One step from the end of the target's chain sits a phenylalanine, capping a helix rich in aromatic and aliphatic side chains. The target is a glycosyltransferase family 25 protein from Alistipes, possibly just one domain of it, and the binder was a 71-residue minibinder with three helices. Every structure and outcome here was computed, not measured.

Target: MESTIPVFVLHVKQGYEDRARHMERTLAAHGIVFEYMLDGDMTELTPELQQRFFGSAGTPTPHKSCAAKHLLTYEKIVRENIPYALIFEDDMFITKQFDRTFDLALREMMQRHGESEPFLVGFEATCMGFVPRSQRVKGQVAYPGRFLQCLGCYLVNKAFAQAILTAAETEKCTRPVDLWINEFQHKTDDSGKGLFHLYWSHPVVAVQGSHMGKFTSSIGNPVRFPLKNLRRSLTFFYKKILYFFR

Starting binder: GFFREVRRLYEAIIAIIDSDDYDDASTREVKRLLRQLARVIMREMRRKGISQGMIDAVESQTDYFIAFLDL

A model of the two together, with the target as the first chain:
């Protein structure tokens, strides 16, 4: 990765050292320098913090902790005047195509929107989002997305971070953070525009580790680890197709 | 017919995945077969008048499988 923008990894202070080792190894292999975002653990979700982001205090949950870590990262982006940032959750795997895809996406976003027009580019493979073949353009990687799903690996500008934090003052995050952010692309400001421009990358270049199984179990045969999960998922898909067409 | 072609493609993919000599050429062939499988399924869905949302879901699932192979 030749671009030198800030990179943040959302992480938990204790109990997930395998994820830390994984992210450190993975990002170092790609030449990516990053900073951990550690604030917002479940044990740190004070009534005051919960009231500020969620509009009510209650039992801390993993969803609240995840949302808090994203929102605190947006506060840092705005506070430190960071024009563009790449954000990872701590369980992401990235493909051989990540570096090229990211560098092209950043160039496309700088050219289209700069620092002042809010945008989000999602790089994570999901079951629900894709770029139709008819829309693909040679040499282009960022395409208008219809909805946001998952926040495991994404690029934003400061304008996006500010727009979300401003919206959060009046519309508290009472849903999973990705669904909550997604609602704002459908809302219009006074000019009839949504709060930010949503993009999906093609190719998709990041995969959530919960879909990959244990991180350490793949050390001895890394190529075969994804194949085991693929095999299982493919067999399930095949059986669903047969049942559907009966 | 449709079921025979889907079975053939599925079994071909599984045979490659289960192979003791899996290599980079195997990955390229699995991707090719996955795309072919998706095309067969989506074509049948279109023929039967199944919603575009379901057709899009098949393509999305295929892209997801291909992302696993690029890790």
């Amino acid at each position: 990765m030749e671009s030198t923008i800030p990179v943040f990894v959302l992480h938990v202070k204790q109990g997930y050292e395998d994820r830390a080792r994984h992210m450190e190894r993975t990002l170092a292999a790609h030449g990516i320098v990053f900073e951990y975002m550690l604030d917002g653990d479940m044990t740190e979700l004070t009534p005051e913090l919960q009231q500020r982001f969620f509009g009510s205090a209650g039992t801390p949950t993993p969803h609240k902790s995840c949302a808090a870590k994203h929102l605190l990262t947006y506060e840092k982006i705005v506070r430190e005047n960071i024009p563009y940032a790449l954000i990872f959750e701590d369980d992401m795997f990235i493909t051989k195509q990540f570096d090229r895809t990211f560098d092209l996406a950043l160039r496309e976003m700088m050219q289209r929107h700069g620092e002042s027009e809010p945008f989000l580019v999602g790089f994570e493979a999901t079951c629900m989002g894709f770029v139709p073949r008819s829309q693909r353009v040679k040499g282009q990687v960022a395409y208008p997305g219809r909805f946001l799903q998952c926040l495991g690996c994404y690029l934003v500008n400061k304008a996006f971070a500010q727009a979300i934090l401003t919206a959060a003052e009046t519309e508290k995050c009472t849903r999973p953070v990705d669904l909550w952010i997604n609602e704002f692309q459908h809302k219009t400001d006074d000019s009839g525009k949504g709060l930010f421009h949503l993009y999906w990358s093609h190719p998709v270049v990041a995969v959530q580790g919960s879909h990959m199984g244990k991180f350490t179990s793949s050390i001895g045969n890394p190529v075969r680890f994804p194949l085991k999960n693929l095999r299982r998922s493919l067999t399930f898909f095949y059986k669903k197709i047969l049942y559907f067409f009966r | 017919g449709f079921f025979r072609e889907v079975r053939r493609l599925y079994e071909a993919i599984i045979a490659i995945i289960d192979s003791d000599d899996y290599d980079d050429a195997s990955t390229r062939e699995v991707k090719r077969l996955l795309r072919q499988l998706a095309r067969v399924i989506m074509r049948e869905m279109r023929r039967k008048g199944i919603s575009q949302g379901m057709i899009d879901a098949v393509e999305s699932q295929t892209d997801y499988f291909i992302a696993f192979l690029d890790l």

That phenylalanine, F245, lay against the binder's first two helices and a loop, while the third helix reached toward the target's F130 and V207. Each trial mutated the best design so far, the incumbent, and was compared with it.

The first trial paired L34I with L71I. The binder's L34 grazed target L234, and its terminal L71 lay against F93, I94, V207 and M212. The pair ranked better and became the incumbent. I34 had no steady target contact and I71 kept only F93 and V207, so the contacts offered little explanation.

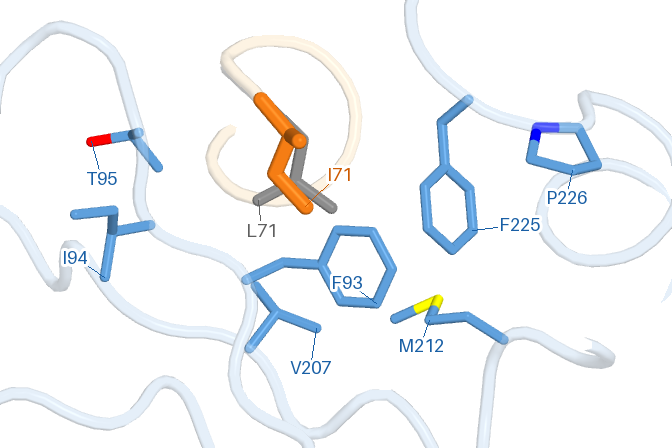
L71I near target F93, I94, V207 and M212, with the old side chain gray, the new one orange and target residues blue. These views use one predicted model apiece and draw its polar contacts as dashes; the text follows the consensus of the predictions, so the two can differ.

M42K replaced a second-helix methionine that made no lasting contact with the target. It ranked higher and was kept. The lysine sat near the target's R133, a pairing of like charges that would not be expected to help. Binder S60 gained a hydrogen bond to the backbone of M128, but the cause remained unclear.

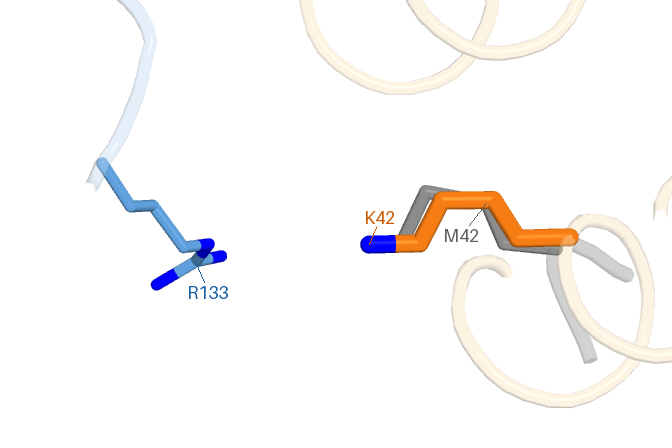
M42K beside target R133.

R7L changed a first-helix arginine that only brushed the target's Y238. The ranking held about level, and the incumbent stayed. Leucine brushed the ring just as lightly, suggesting a position at the edge of the interface.

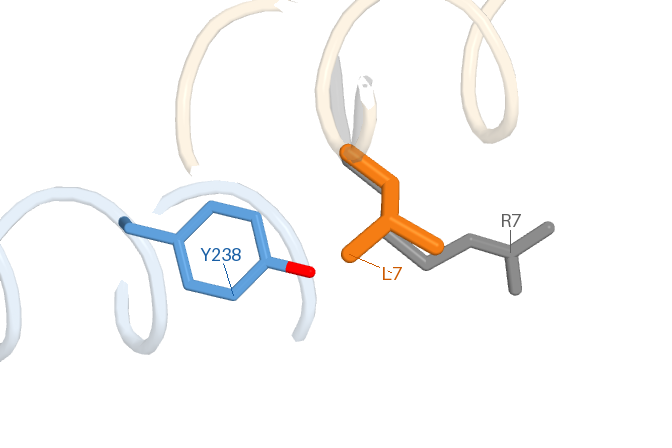
R7L beside target Y238.

Next came I34F with L69Q. In the incumbent, I34 skimmed target L234, and L69, on the third helix, rested on L230. This design ranked far worse and was dropped. F34 met both target leucines, while Q69 nearly lost touch with L230. A polar amide may have suited that greasy surface poorly, or the new ring may have crowded the helices; the trial could not separate the two.

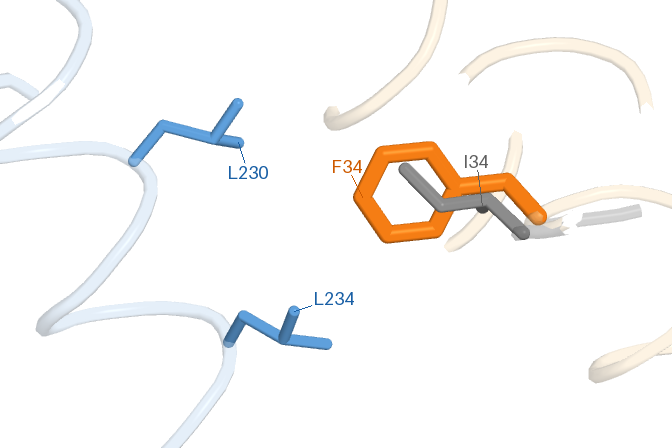
I34F with target L230 and L234.

V58I and A67Y enlarged two third-helix residues. V58 lightly touched the target's F237, and A67 did the same to T95, A125, V204 and V207. Together the mutations were computed to be strongly unfavorable and were discarded. I58 packed against F237, and Y67 met V204, A206 and V207, hydrogen bonding to the A206 backbone. Nearby contacts with F130 and C127 were reshuffled, so the added bulk may have displaced the helix.

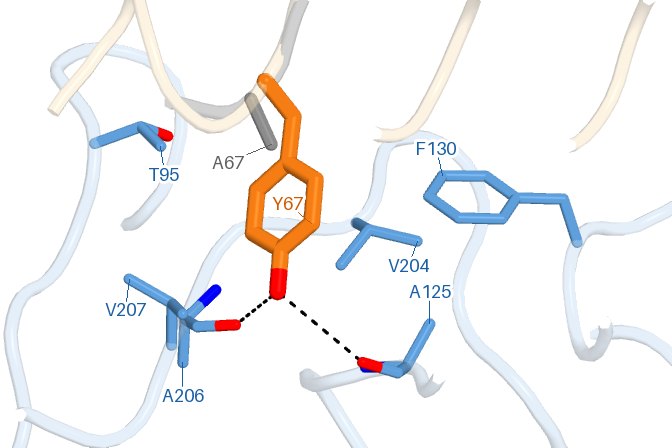
A67Y among target T95, A125, V204, A206 and V207.

M45F altered a second-helix methionine nestled against the target's F244 and F245. It ranked about the same and was not adopted. The ring kept both partners, so either hydrophobic side chain seemed adequate.

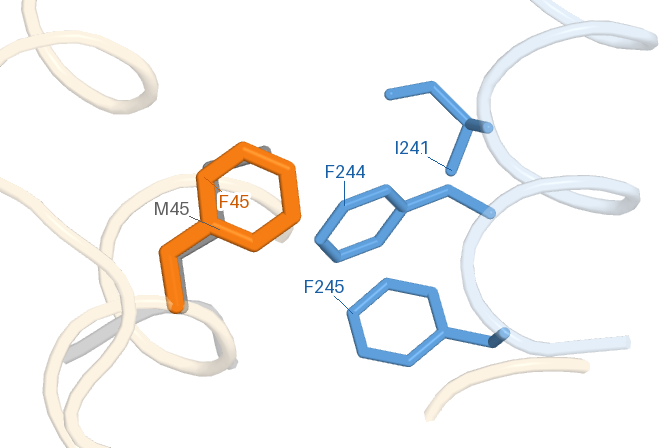
M45F with target I241, F244 and F245.

The following trial combined E44L and D56S, removing acidic residues that leaned on target F245 and F130, respectively. The result ranked lower, leaving the incumbent in place. Both replacements kept those partners, although binder I17 lost contact with L230. The loss of negative charge near an arginine-rich surface might have mattered, but neither old residue had formed a salt bridge to the target.

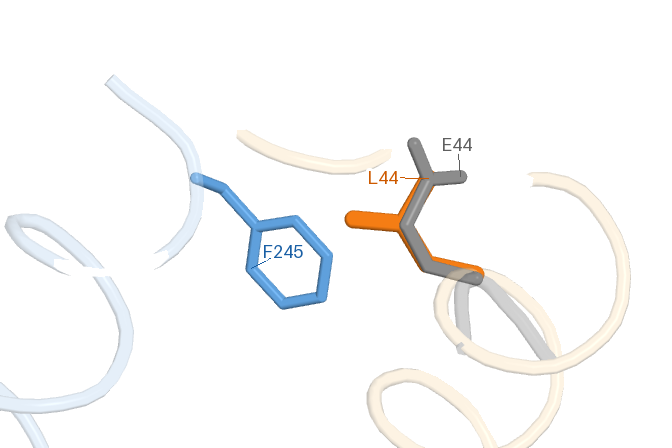
E44L beside target F245.

F68L exchanged a ring near the end of the third helix that touched target V207, M212 and L230. The leucine ranked better and was carried forward. It kept V207 and L230 and traded M212 for N229, while binder I34 reached L230 and I71 reached P226. A smaller hydrophobic side chain probably let this end of the binder settle more snugly.

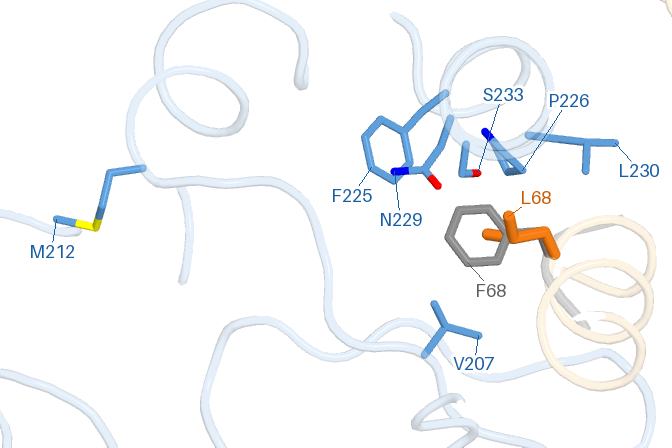
F68L among target V207, M212, N229 and L230.

Y22F removed the hydroxyl from a loop tyrosine lying on the target's L227. The ranking scarcely moved, so tyrosine stayed. Phenylalanine lay on the same leucine, implying that the ring supplied the contact.

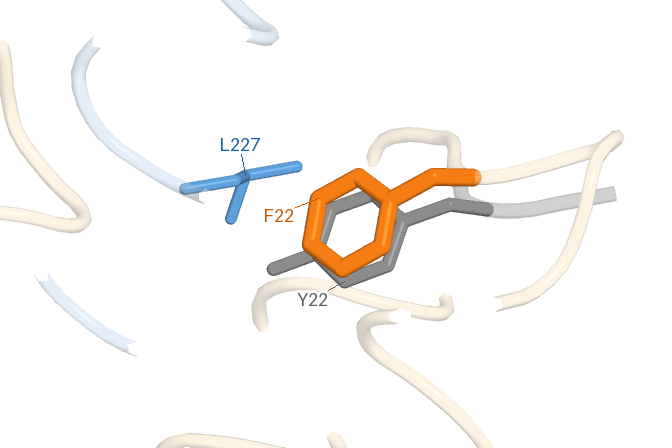
Y22F beside target L227.

R7F returned to the arginine at the fringe of target Y238. This was computed to be roughly neutral and was set aside. Like leucine before it, phenylalanine only grazed the tyrosine, and extra hydrophobicity seemed to buy nothing here.

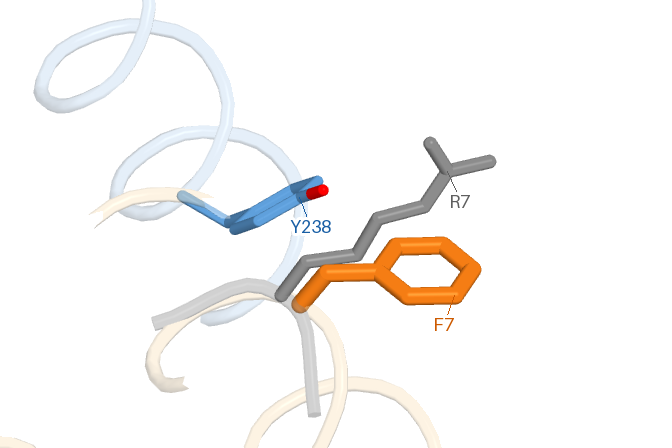
R7F beside target Y238.

I13L moved the branch point of a first-helix side chain resting on the target's L234. It ranked alongside the incumbent, which was retained. Leucine covered the same residue, so the exact shape appeared to matter little.

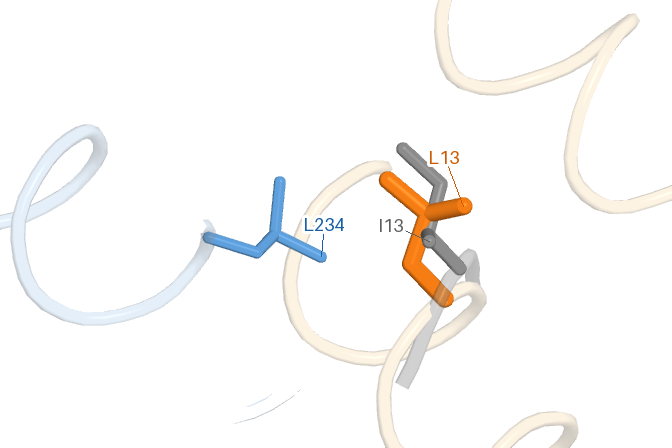
I13L beside target L234.

D63W swapped a third-helix aspartate in faint contact with target F130, R136 and V204. No real change in rank followed, and aspartate remained. Tryptophan found room against H202, but that contact apparently offered no net advantage.

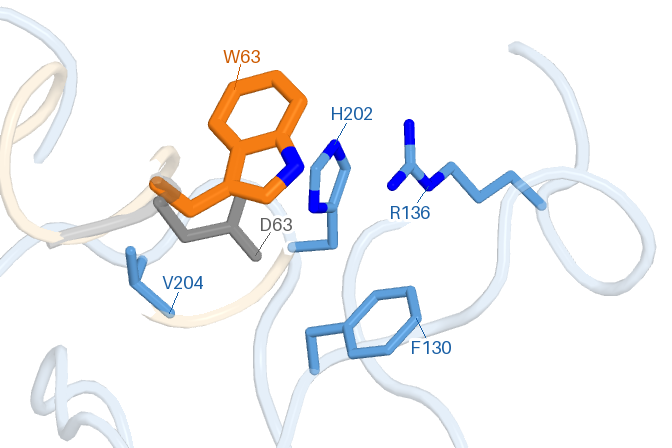
D63W among target F130, R136, H202 and V204.

F3Q and I50L came together. The binder's F3, early in the first helix, touched target L242 and F245, and the loop residue I50 touched F244 and F245. The combination ranked higher and became the incumbent. Q3 kept L242 and added a hydrogen bond to the F245 backbone, while L50 retained both rings. An amide can satisfy exposed backbone at the end of a helix, though a better leucine fit could equally have been responsible.

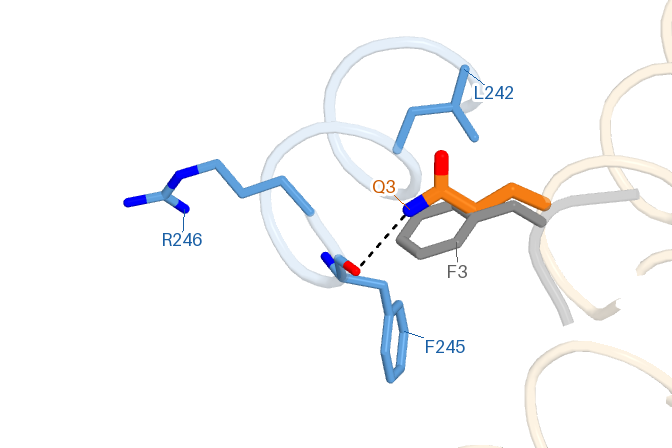
F3Q with target L242, F245 and R246.

D56N and S60D shifted a negative charge along the third helix. D56 lay on the target's F130, while S60 touched C127 and hydrogen bonded to the G129 backbone. The design ranked much lower and was rejected. N56 stayed on F130, and D60 also met that ring but lost both of serine's contacts. A carboxylate may have fitted poorly against this loop, although losing D56, as in the earlier pairing with E44L, could also have contributed.

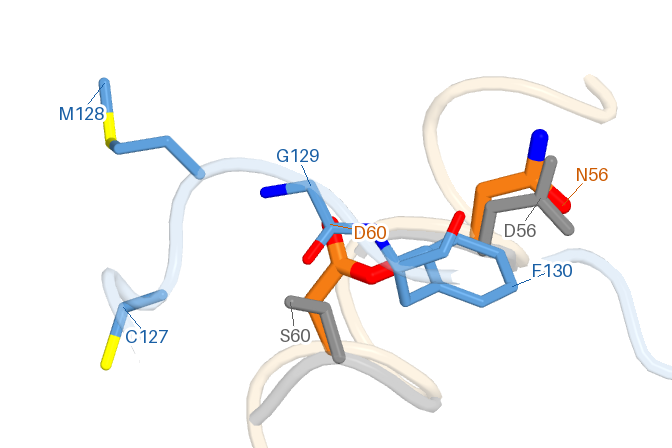
S60D and D56N beside target C127, M128, G129 and F130.

Q3N and D70E shortened one side chain and lengthened another. Q3 touched target L242 and bonded to the F245 backbone; D70 touched T95 and Q97 and made a backbone-to-backbone hydrogen bond with K96. The outcome was close to a tie, and the incumbent stood. N3 lost its hydrogen bond, while E70 kept the old contacts and gained one to Q97. Either the changes offset each other or neither bond counted for much.

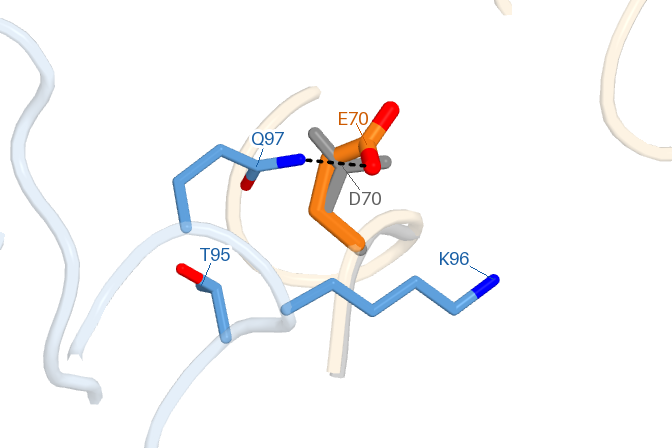
D70E with target T95, K96 and Q97.

The best design overall carried F3Q, L34I, M42K, I50L, F68L and L71I. It ranked far better than the start, and its interface was predicted with confidence.

Final binder: GFQREVRRLYEAIIAIIDSDDYDDASTREVKRLIRQLARVIKREMRRKGLSQGMIDAVESQTDYFIALLDI

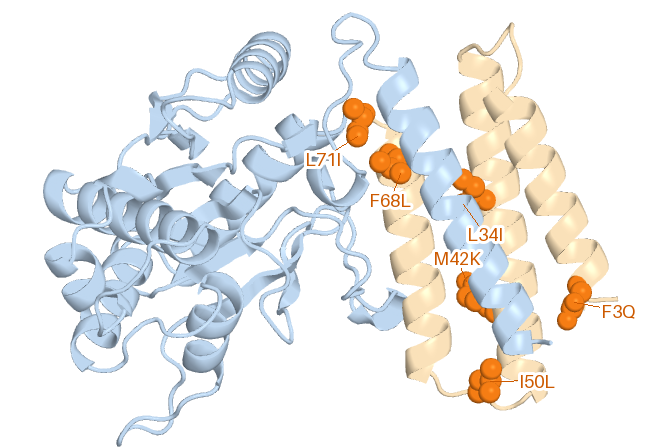
The final complex, with the target pale blue, the binder pale orange and side chains that differ from the start as orange spheres.

The predictions favored hydrophobic coverage of the target's last helix. Binder Y10, I13, I17, I41, F65 and L69 covered the stretch from L230 to I241, while F2, M45 and L50 gathered around F245. Polar anchors included binder Y10 with target T235, D18 with R231, E59 with R133, and the backbone of D70 with K96. Of these positions, several were never varied, so their roles rested on the modelled structure alone.

The clearest preference was for leucine over phenylalanine at binder position 68, facing target V207 and L230. Lysine was favored at 42 for unclear reasons, and isoleucines at 34 and 71, like Q3 and L50, were favored as pairs. Positions 7, 13, 22, 45 and 63 tolerated the replacements tried. With the caveat that each unfavorable trial changed two residues, the predictions argued for keeping 67 small, 69 hydrophobic, 56 acidic and 60 a serine, and for avoiding added bulk at 34 and 58 or a leucine at 44.